# Side-chain replacements in a minibinder against dermatopontin

The target is dermatopontin from the sea slug *Elysia chlorotica*.

Target sequence: MTTAALVLLAASTLAVQTAWAYRHVDYENDWDAPVNFECPEGQLLSTIYSYFSAYRADRRWYFTCRGPENYGNTYSSCEWSGWTNDFDAGAFYLCPPNTAIAGLASEHNNYFEDRRMKFKCCGHPDFKVGACQITGNINSLTYDADYSTPSGKAIAGWVSEHFNAKNDRYFNMIVCPYTV

Starting design, a 63-residue minibinder: MKYESLKKLDIYGSDVWVTKATDDDGKITYYASYDSKGLLYWSPYRDSIEELIEAVKEILEKQ

The predicted pose of the binder on its target:
Amino acid sequence: MTTAALVLLAASTLAVQTAWAYRHVDYENDWDAPVNFECPEGQLLSTIYSYFSAYRADRRWYFTCRGPENYGNTYSSCEWSGWTNDFDAGAFYLCPPNTAIAGLASEHNNYFEDRRMKFKCCGHPDFKVGACQITGNINSLTYDADYSTPSGKAIAGWVSEHFNAKNDRYFNMIVCPYTV
Amino acid sequence: MKYESLKKLDIYGSDVWVTKATDDDGKITYYASYDSKGLLYWSPYRDSIEELIEAVKEILEKQ
């Protein structure tokens, strides 16, 4: 009878559902190499994807950007932060008032098996950012991170902690509602 | 202008993160990021960390 076959197919589908689908994209960095990423002018960071390698003790990063929901040619006034973390240290950085992330840079250090990050924060006189929320972890340790900011919100910062036993970090984004 | 994460403070049990802003002329000001009822806000800018702490204390006392 077909019922036993349906149960086996369901088990096969569950096994397929546990298989990881790695994203085949043009990553911003090679292993151990720096990240230097900037959104097109007038756009803000909207998605973050990161793949972890235990062998490399590092992550490759992929980003996309979009304009604000009320998109027009937004003239950007931009400033870079300094490094927002030391290697192996926790991090907190929030872009200045009425700005959001439009780029980032990262360096890997092989001794610490970690990365430090800094951010390009951009604004515009009509761009207003409301009170923010921290997302919670966008990854499990040693697993990929895959985050897209909801419509009407911008990514304006990060919170992170390093775990030496895994040579990896938890990443949390600071996301804020905005108007244009 | 340059922005640098400077330090984390505890004010009335709340985490408060200080950012130093240095303009192109080398003038330094500070602002804080602080949590209130699960949302993250910016304080006004102040010319010293002591003045910034006082401003954040006043904000948190009124909540």

The site on the target comprises strand residues, including Glu79, Phe92 to Leu94, Cys132 to Ile134 and Ile174, and the loop segments Cys95 to Pro97 and Val129 to Ala131. All structures and binding effects described here come from computation, and none is an experimental measurement. Each variant carries one replacement in the binder and is compared with the best design so far.

## 1. Trp42→Lys

Introduced into the starting design, Trp42→Lys produces a large loss in predicted binding. Trp42, in the binder's fourth strand, lies against the target's Leu94, Pro96, Pro97, Val129 and Cys132 and hydrogen-bonds to the backbone of Cys95. The lysine variant cannot be placed reliably, probably because a narrow, charged side chain is a poor substitute for a broad ring on this nonpolar patch.

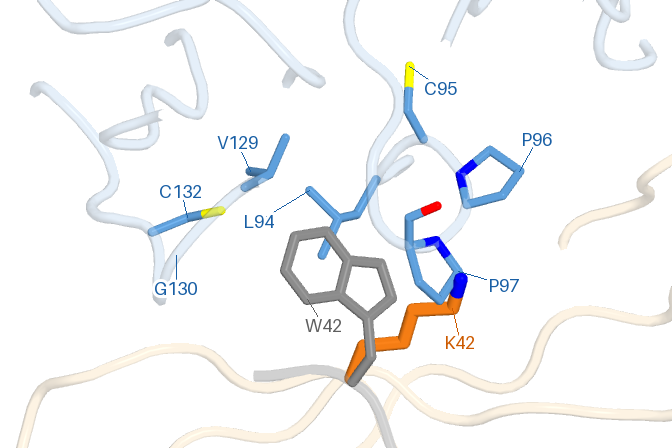
Trp42→Lys laid onto the earlier pose near Leu94 to Pro97, with the old side chain gray, the new one orange and target residues blue. Only one of the repeated predictions is pictured each time, with dashes for its possible hydrogen bonds; some don't hold up in repeat predictions, and the text doesn't count them.

## 2. Leu40→Val

For the Leu40→Val variant, the predicted strength of binding shrinks. Leu40, also in the fourth strand, contacts the target's Phe92, Leu94, Cys132 and Ile174. Valine preserves the backbone hydrogen bonding and packing with Cys132 but trades the other contacts for Ile134, while the binder's Ser33 picks up Leu94. The shorter side chain apparently fills this hydrophobic space less well.

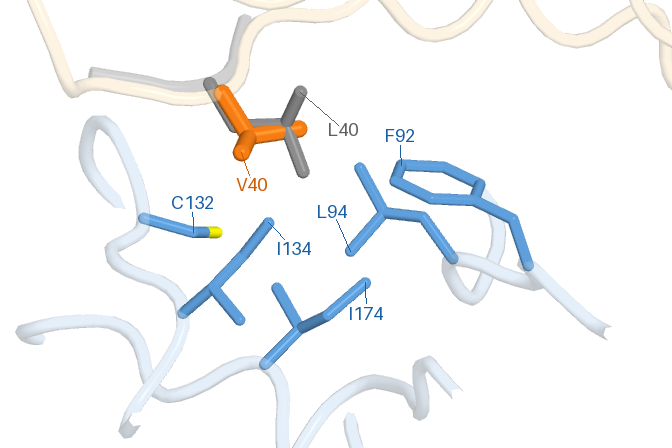
Leu40→Val with the target's Phe92, Leu94, Cys132, Ile134 and Ile174.

## 3. Met1→Phe

Met1→Phe weakens modelled binding. Either residue, at the binder's amino terminus, hydrogen-bonds through its backbone to the target's Glu79. The ring adds no contact, and the interface offers no explanation for the loss.

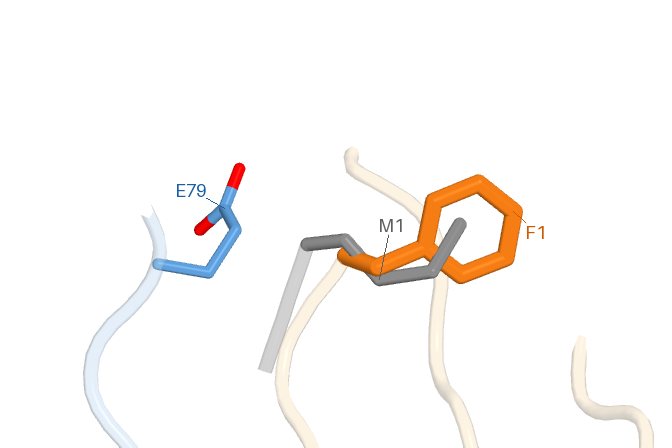
Met1→Phe beside the target's Glu79.

## 4. Tyr3→Arg

The Tyr3→Arg variant is predicted to bind far less tightly than the starting design. Tyr3, in the first strand, rests on the target's Glu79, Tyr93 and Pro96 and pairs backbone to backbone with Gly82. Arginine retains all of this and adds a salt bridge to Glu79, so the contacts alone do not account for the result. A flat aromatic ring may suit the neighbouring tyrosine and proline better than a flexible, charged chain.

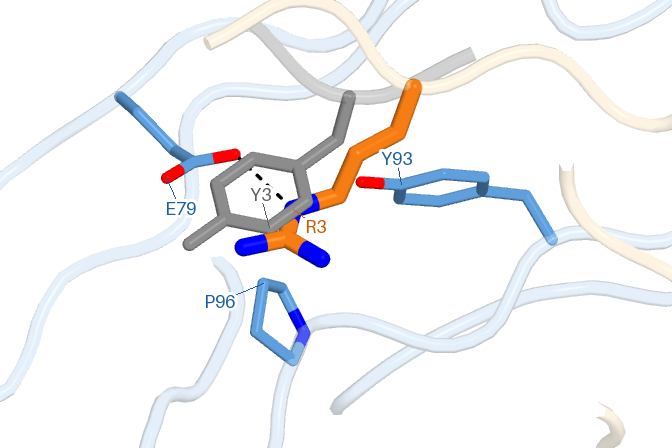
Tyr3→Arg with the target's Glu79, Tyr93 and Pro96.

## 5. Tyr31→Ser

Tyr31→Ser produces a large loss in computed binding. From the third strand, Tyr31 covers the target's Pro96 and Pro97 and hydrogen-bonds to the backbone of Leu94. No dependable arrangement emerges with serine, which keeps a hydroxyl but presumably lacks both the reach for that bond and the surface to cover the prolines.

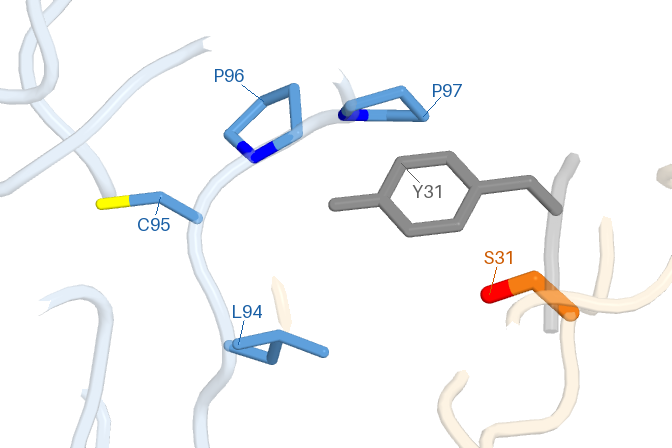
Tyr31→Ser near the target's Leu94 to Pro97.

## 6. Trp42→Phe

For the Trp42→Phe variant, predicted binding falls sharply, and the geometry of the complex becomes uncertain. Phenylalanine is aromatic, but it is smaller than tryptophan and lacks the ring NH that can bond to the target's Cys95 backbone. Together with the lysine result, this suggests a need for the indole's size, its hydrogen bond, or both.

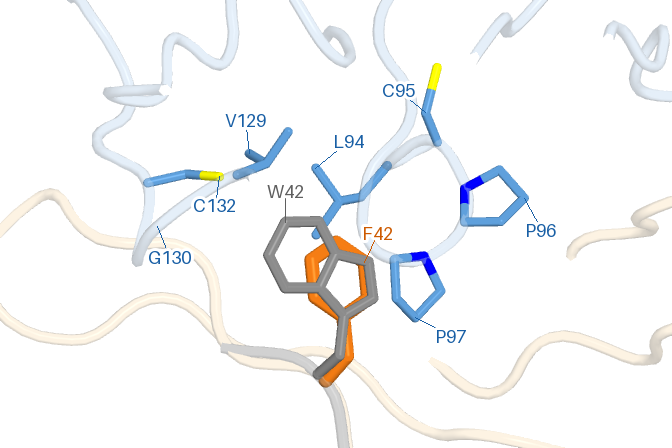
Trp42→Phe laid onto the earlier pose near the target's Leu94 to Pro97, Val129 and Cys132.

## 7. Leu40→Asp

Leu40→Asp greatly weakens modelled binding and leaves no trustworthy structure of the complex. In leucine's place, aspartate would bring a carboxylate among the target's Phe92, Leu94 and Ile174. The likely cost is loss of nonpolar packing, as with valine, compounded by stripping water from a charge.

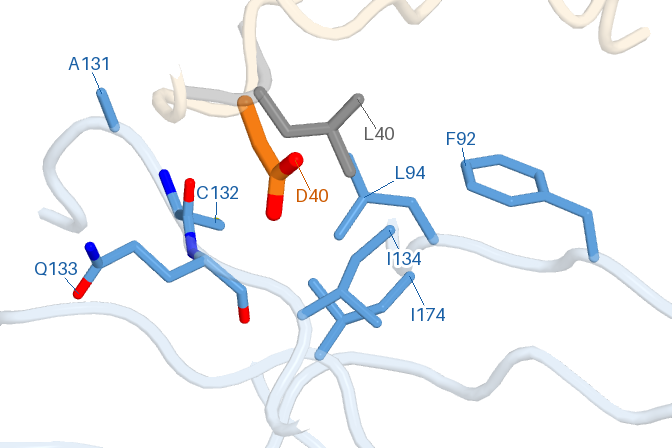
Leu40→Asp laid onto the earlier pose near the target's Phe92, Leu94, Cys132 and Ile174.

## 8. Ser5→Glu

The Ser5→Glu variant is predicted to bind more tightly than the starting design. Ser5, in the first strand, hydrogen-bonds to the backbone of the target's Phe92, whereas glutamate lies against Tyr93. The binder's Leu40 also exchanges its contact with Leu94 for Ile134. Packing of the longer side chain on the ring may outweigh the lost bond. This variant becomes the best design so far, and Glu5 is carried forward.

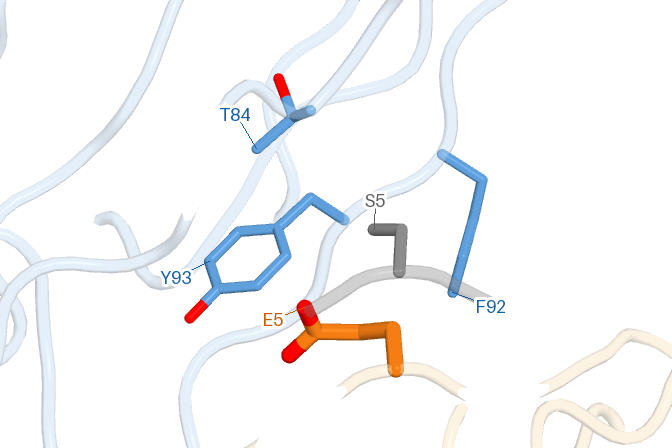
Ser5→Glu with the target's Thr84, Phe92 and Tyr93.

## 9. Asp25→Asn

Introduced into the Glu5 design, Asp25→Asn produces a large loss in predicted binding, with no reliable placement on the target. Asp25 sits in a binder loop and has no lasting contact with the target, so the interface does not explain the loss. An effect on the loop's shape is possible.

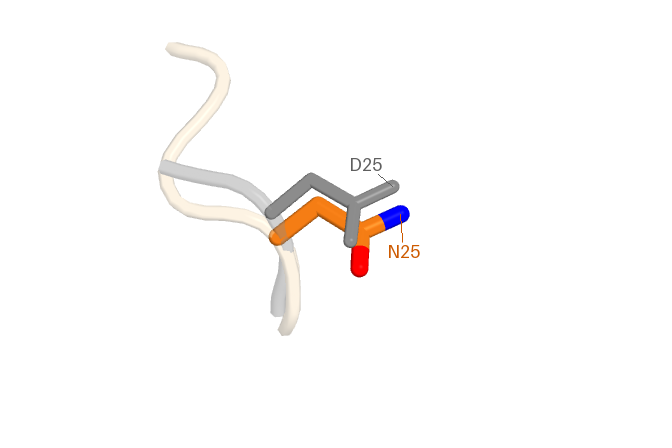
Asp25→Asn laid onto the earlier pose, with no target residue close enough to draw.

## 10. Leu40→Gly

For the Leu40→Gly variant, computed binding drops steeply, and the binder's position is unresolved. Glycine removes the side chain that now meets the target's Phe92, Cys132, Ile134 and Ile174, and may also loosen the strand that pairs with Cys132. All the replacements here are consistent with a need for leucine's nonpolar bulk.

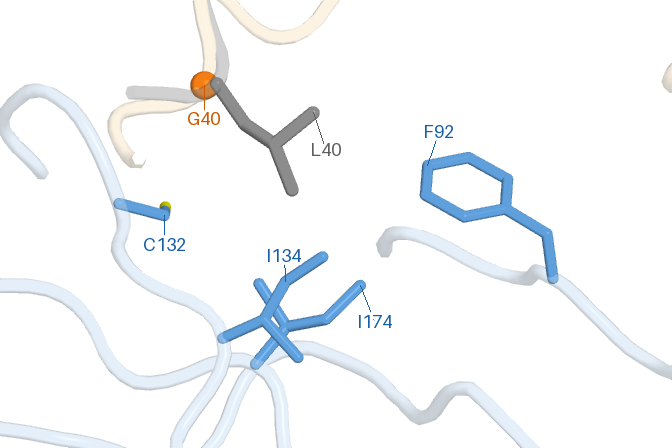
Leu40→Gly laid onto the earlier pose near the target's Phe92, Cys132, Ile134 and Ile174.

## 11. Ala55→Leu

Ala55→Leu severely weakens predicted binding, and no convincing complex is obtained. Ala55 belongs to the binder's helix and makes no sustained contact with the target. The cause is not evident at the interface, although a larger side chain could crowd the binder's own fold.

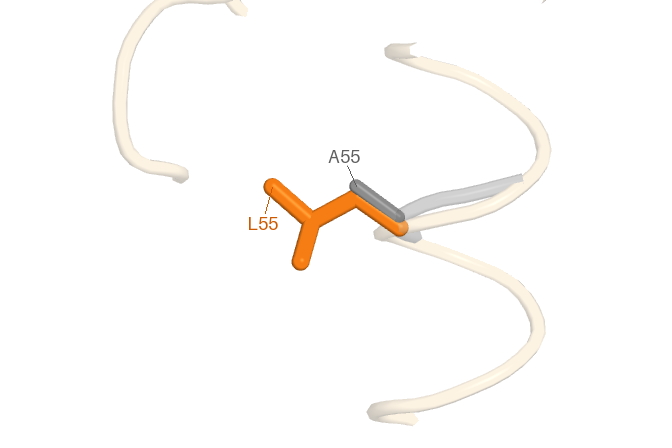
Ala55→Leu laid onto the earlier pose, with no target residue close enough to draw.

## 12. Lys2→His

The Lys2→His variant is expected to bind far less tightly than the best design so far. In that design Lys2, in the first strand, forms a salt bridge with the target's Glu79. Histidine, shorter and mostly neutral, keeps no stable contact, and the binder sits differently. The ion pair may help to hold its orientation.

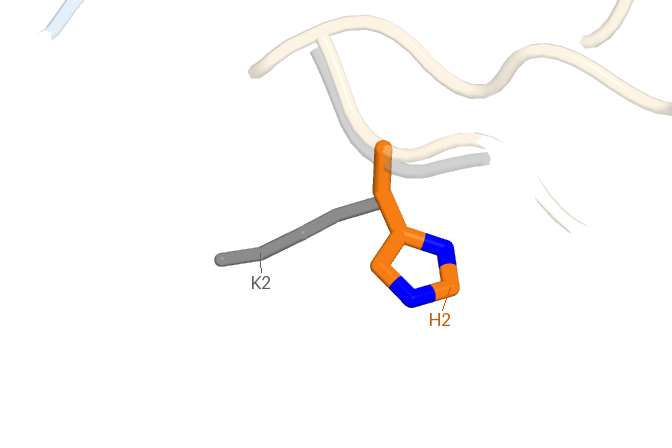
Lys2→His with the old binder laid onto the new pose and no target residue close enough to draw.

## 13. Lys2→Gly

Lys2→Gly produces a loss in predicted binding, though a smaller one than histidine does. Again the salt bridge to the target's Glu79 disappears without a substitute, and the binder shifts. Both results point to a role for lysine's charge and reach, but the contacts do not show why glycine costs less.

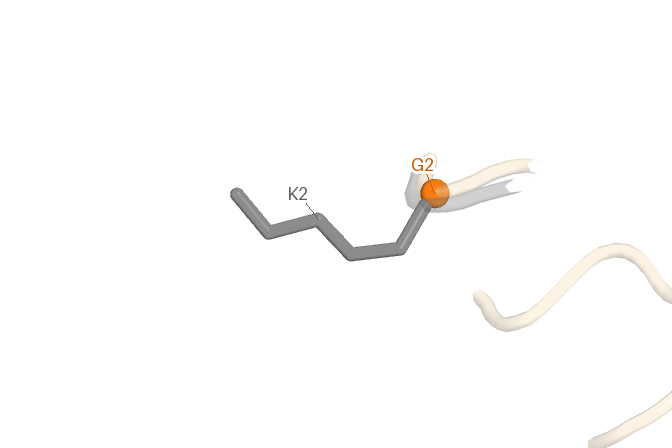
Lys2→Gly with the old binder laid onto the new pose and no target residue close enough to draw.

## 14. Asp35→Leu

For the Asp35→Leu variant, the predicted strength of binding grows. Asp35, in the third strand, has no persistent contact with the target, and leucine only grazes Ile134. Meanwhile the binder's Ser33 regains contact with Phe92, and Leu40 returns from Ile134 to Leu94. The benefit may come from this repacking, or from removing a charge beside a hydrophobic surface. Leu35 joins Glu5 in the best design so far.

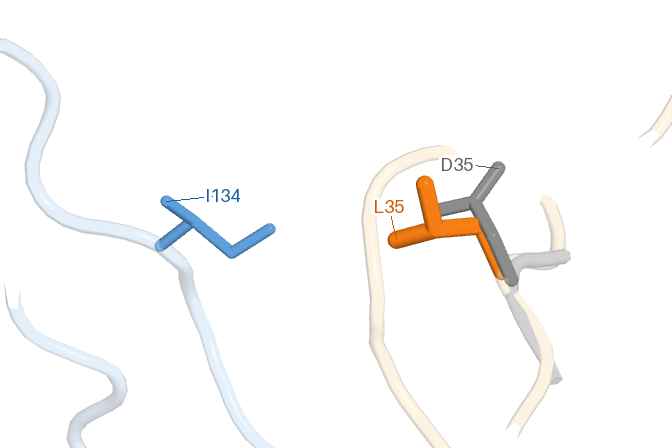
Asp35→Leu beside the target's Ile134.

## 15. Ser33→Asp

Ser33→Asp weakens modelled binding. Ser33, in the third strand, lies against the target's Phe92, while aspartate contacts Leu94 instead. Neither nonpolar residue can compensate a carboxylate, which probably makes the small, neutral serine the better fit.

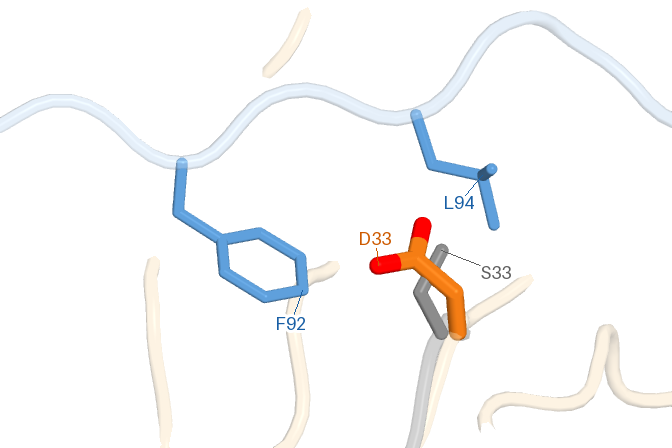
Ser33→Asp with the target's Phe92 and Leu94.

## 16. Tyr41→Leu

The Tyr41→Leu variant is predicted to bind about as tightly as the best design so far. Both side chains, in the fourth strand, rest on the target's Ala131, suggesting that this small contact needs neither ring nor hydroxyl. The replacement is not carried forward.

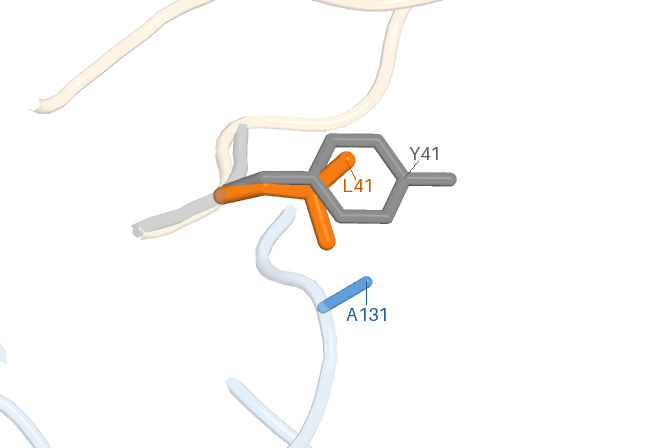
Tyr41→Leu beside the target's Ala131.

## The resulting design and the preferences of the site

The best design overall carries Ser5→Glu and Asp35→Leu. It is predicted to bind better than the starting design, and its interface is modelled with confidence.

Final sequence: MKYEELKKLDIYGSDVWVTKATDDDGKITYYASYLSKGLLYWSPYRDSIEELIEAVKEILEKQ

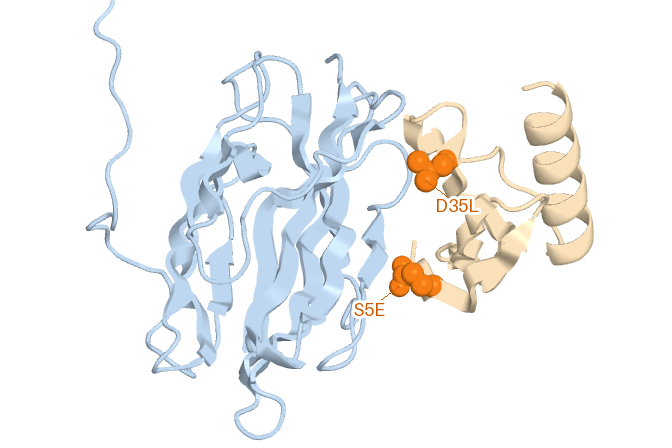
The final complex, with the target pale blue, the binder pale orange and the side chains of Glu5 and Leu35 as orange spheres.

The predictions favor an interface built around the binder's fourth strand. Leu40 fills the space among the target's Phe92, Leu94, Cys132 and Ile174 while its backbone pairs with Cys132, and Trp42 covers the adjoining proline-bearing patch and bonds to Cys95. Tyrosines at binder positions 3 and 31 are preferred beside Pro96 and Pro97. Trp17, Leu39 and Tyr45 also contact the target but remain untested.

Around this core, the models favor lysine at position 2 facing the target's Glu79, glutamate at 5 against Tyr93, a small neutral residue at 33 and leucine over aspartate at 35. Position 41 accepts tyrosine or leucine. The predictions argue against smaller side chains at 31, 40 and 42, charges at 33, 40 and 42, and giving up the ring at 3 for a salt bridge. They also favor retaining Met1, Asp25 and Ala55, whose replacements lower computed binding although these side chains make no steady contact with the target.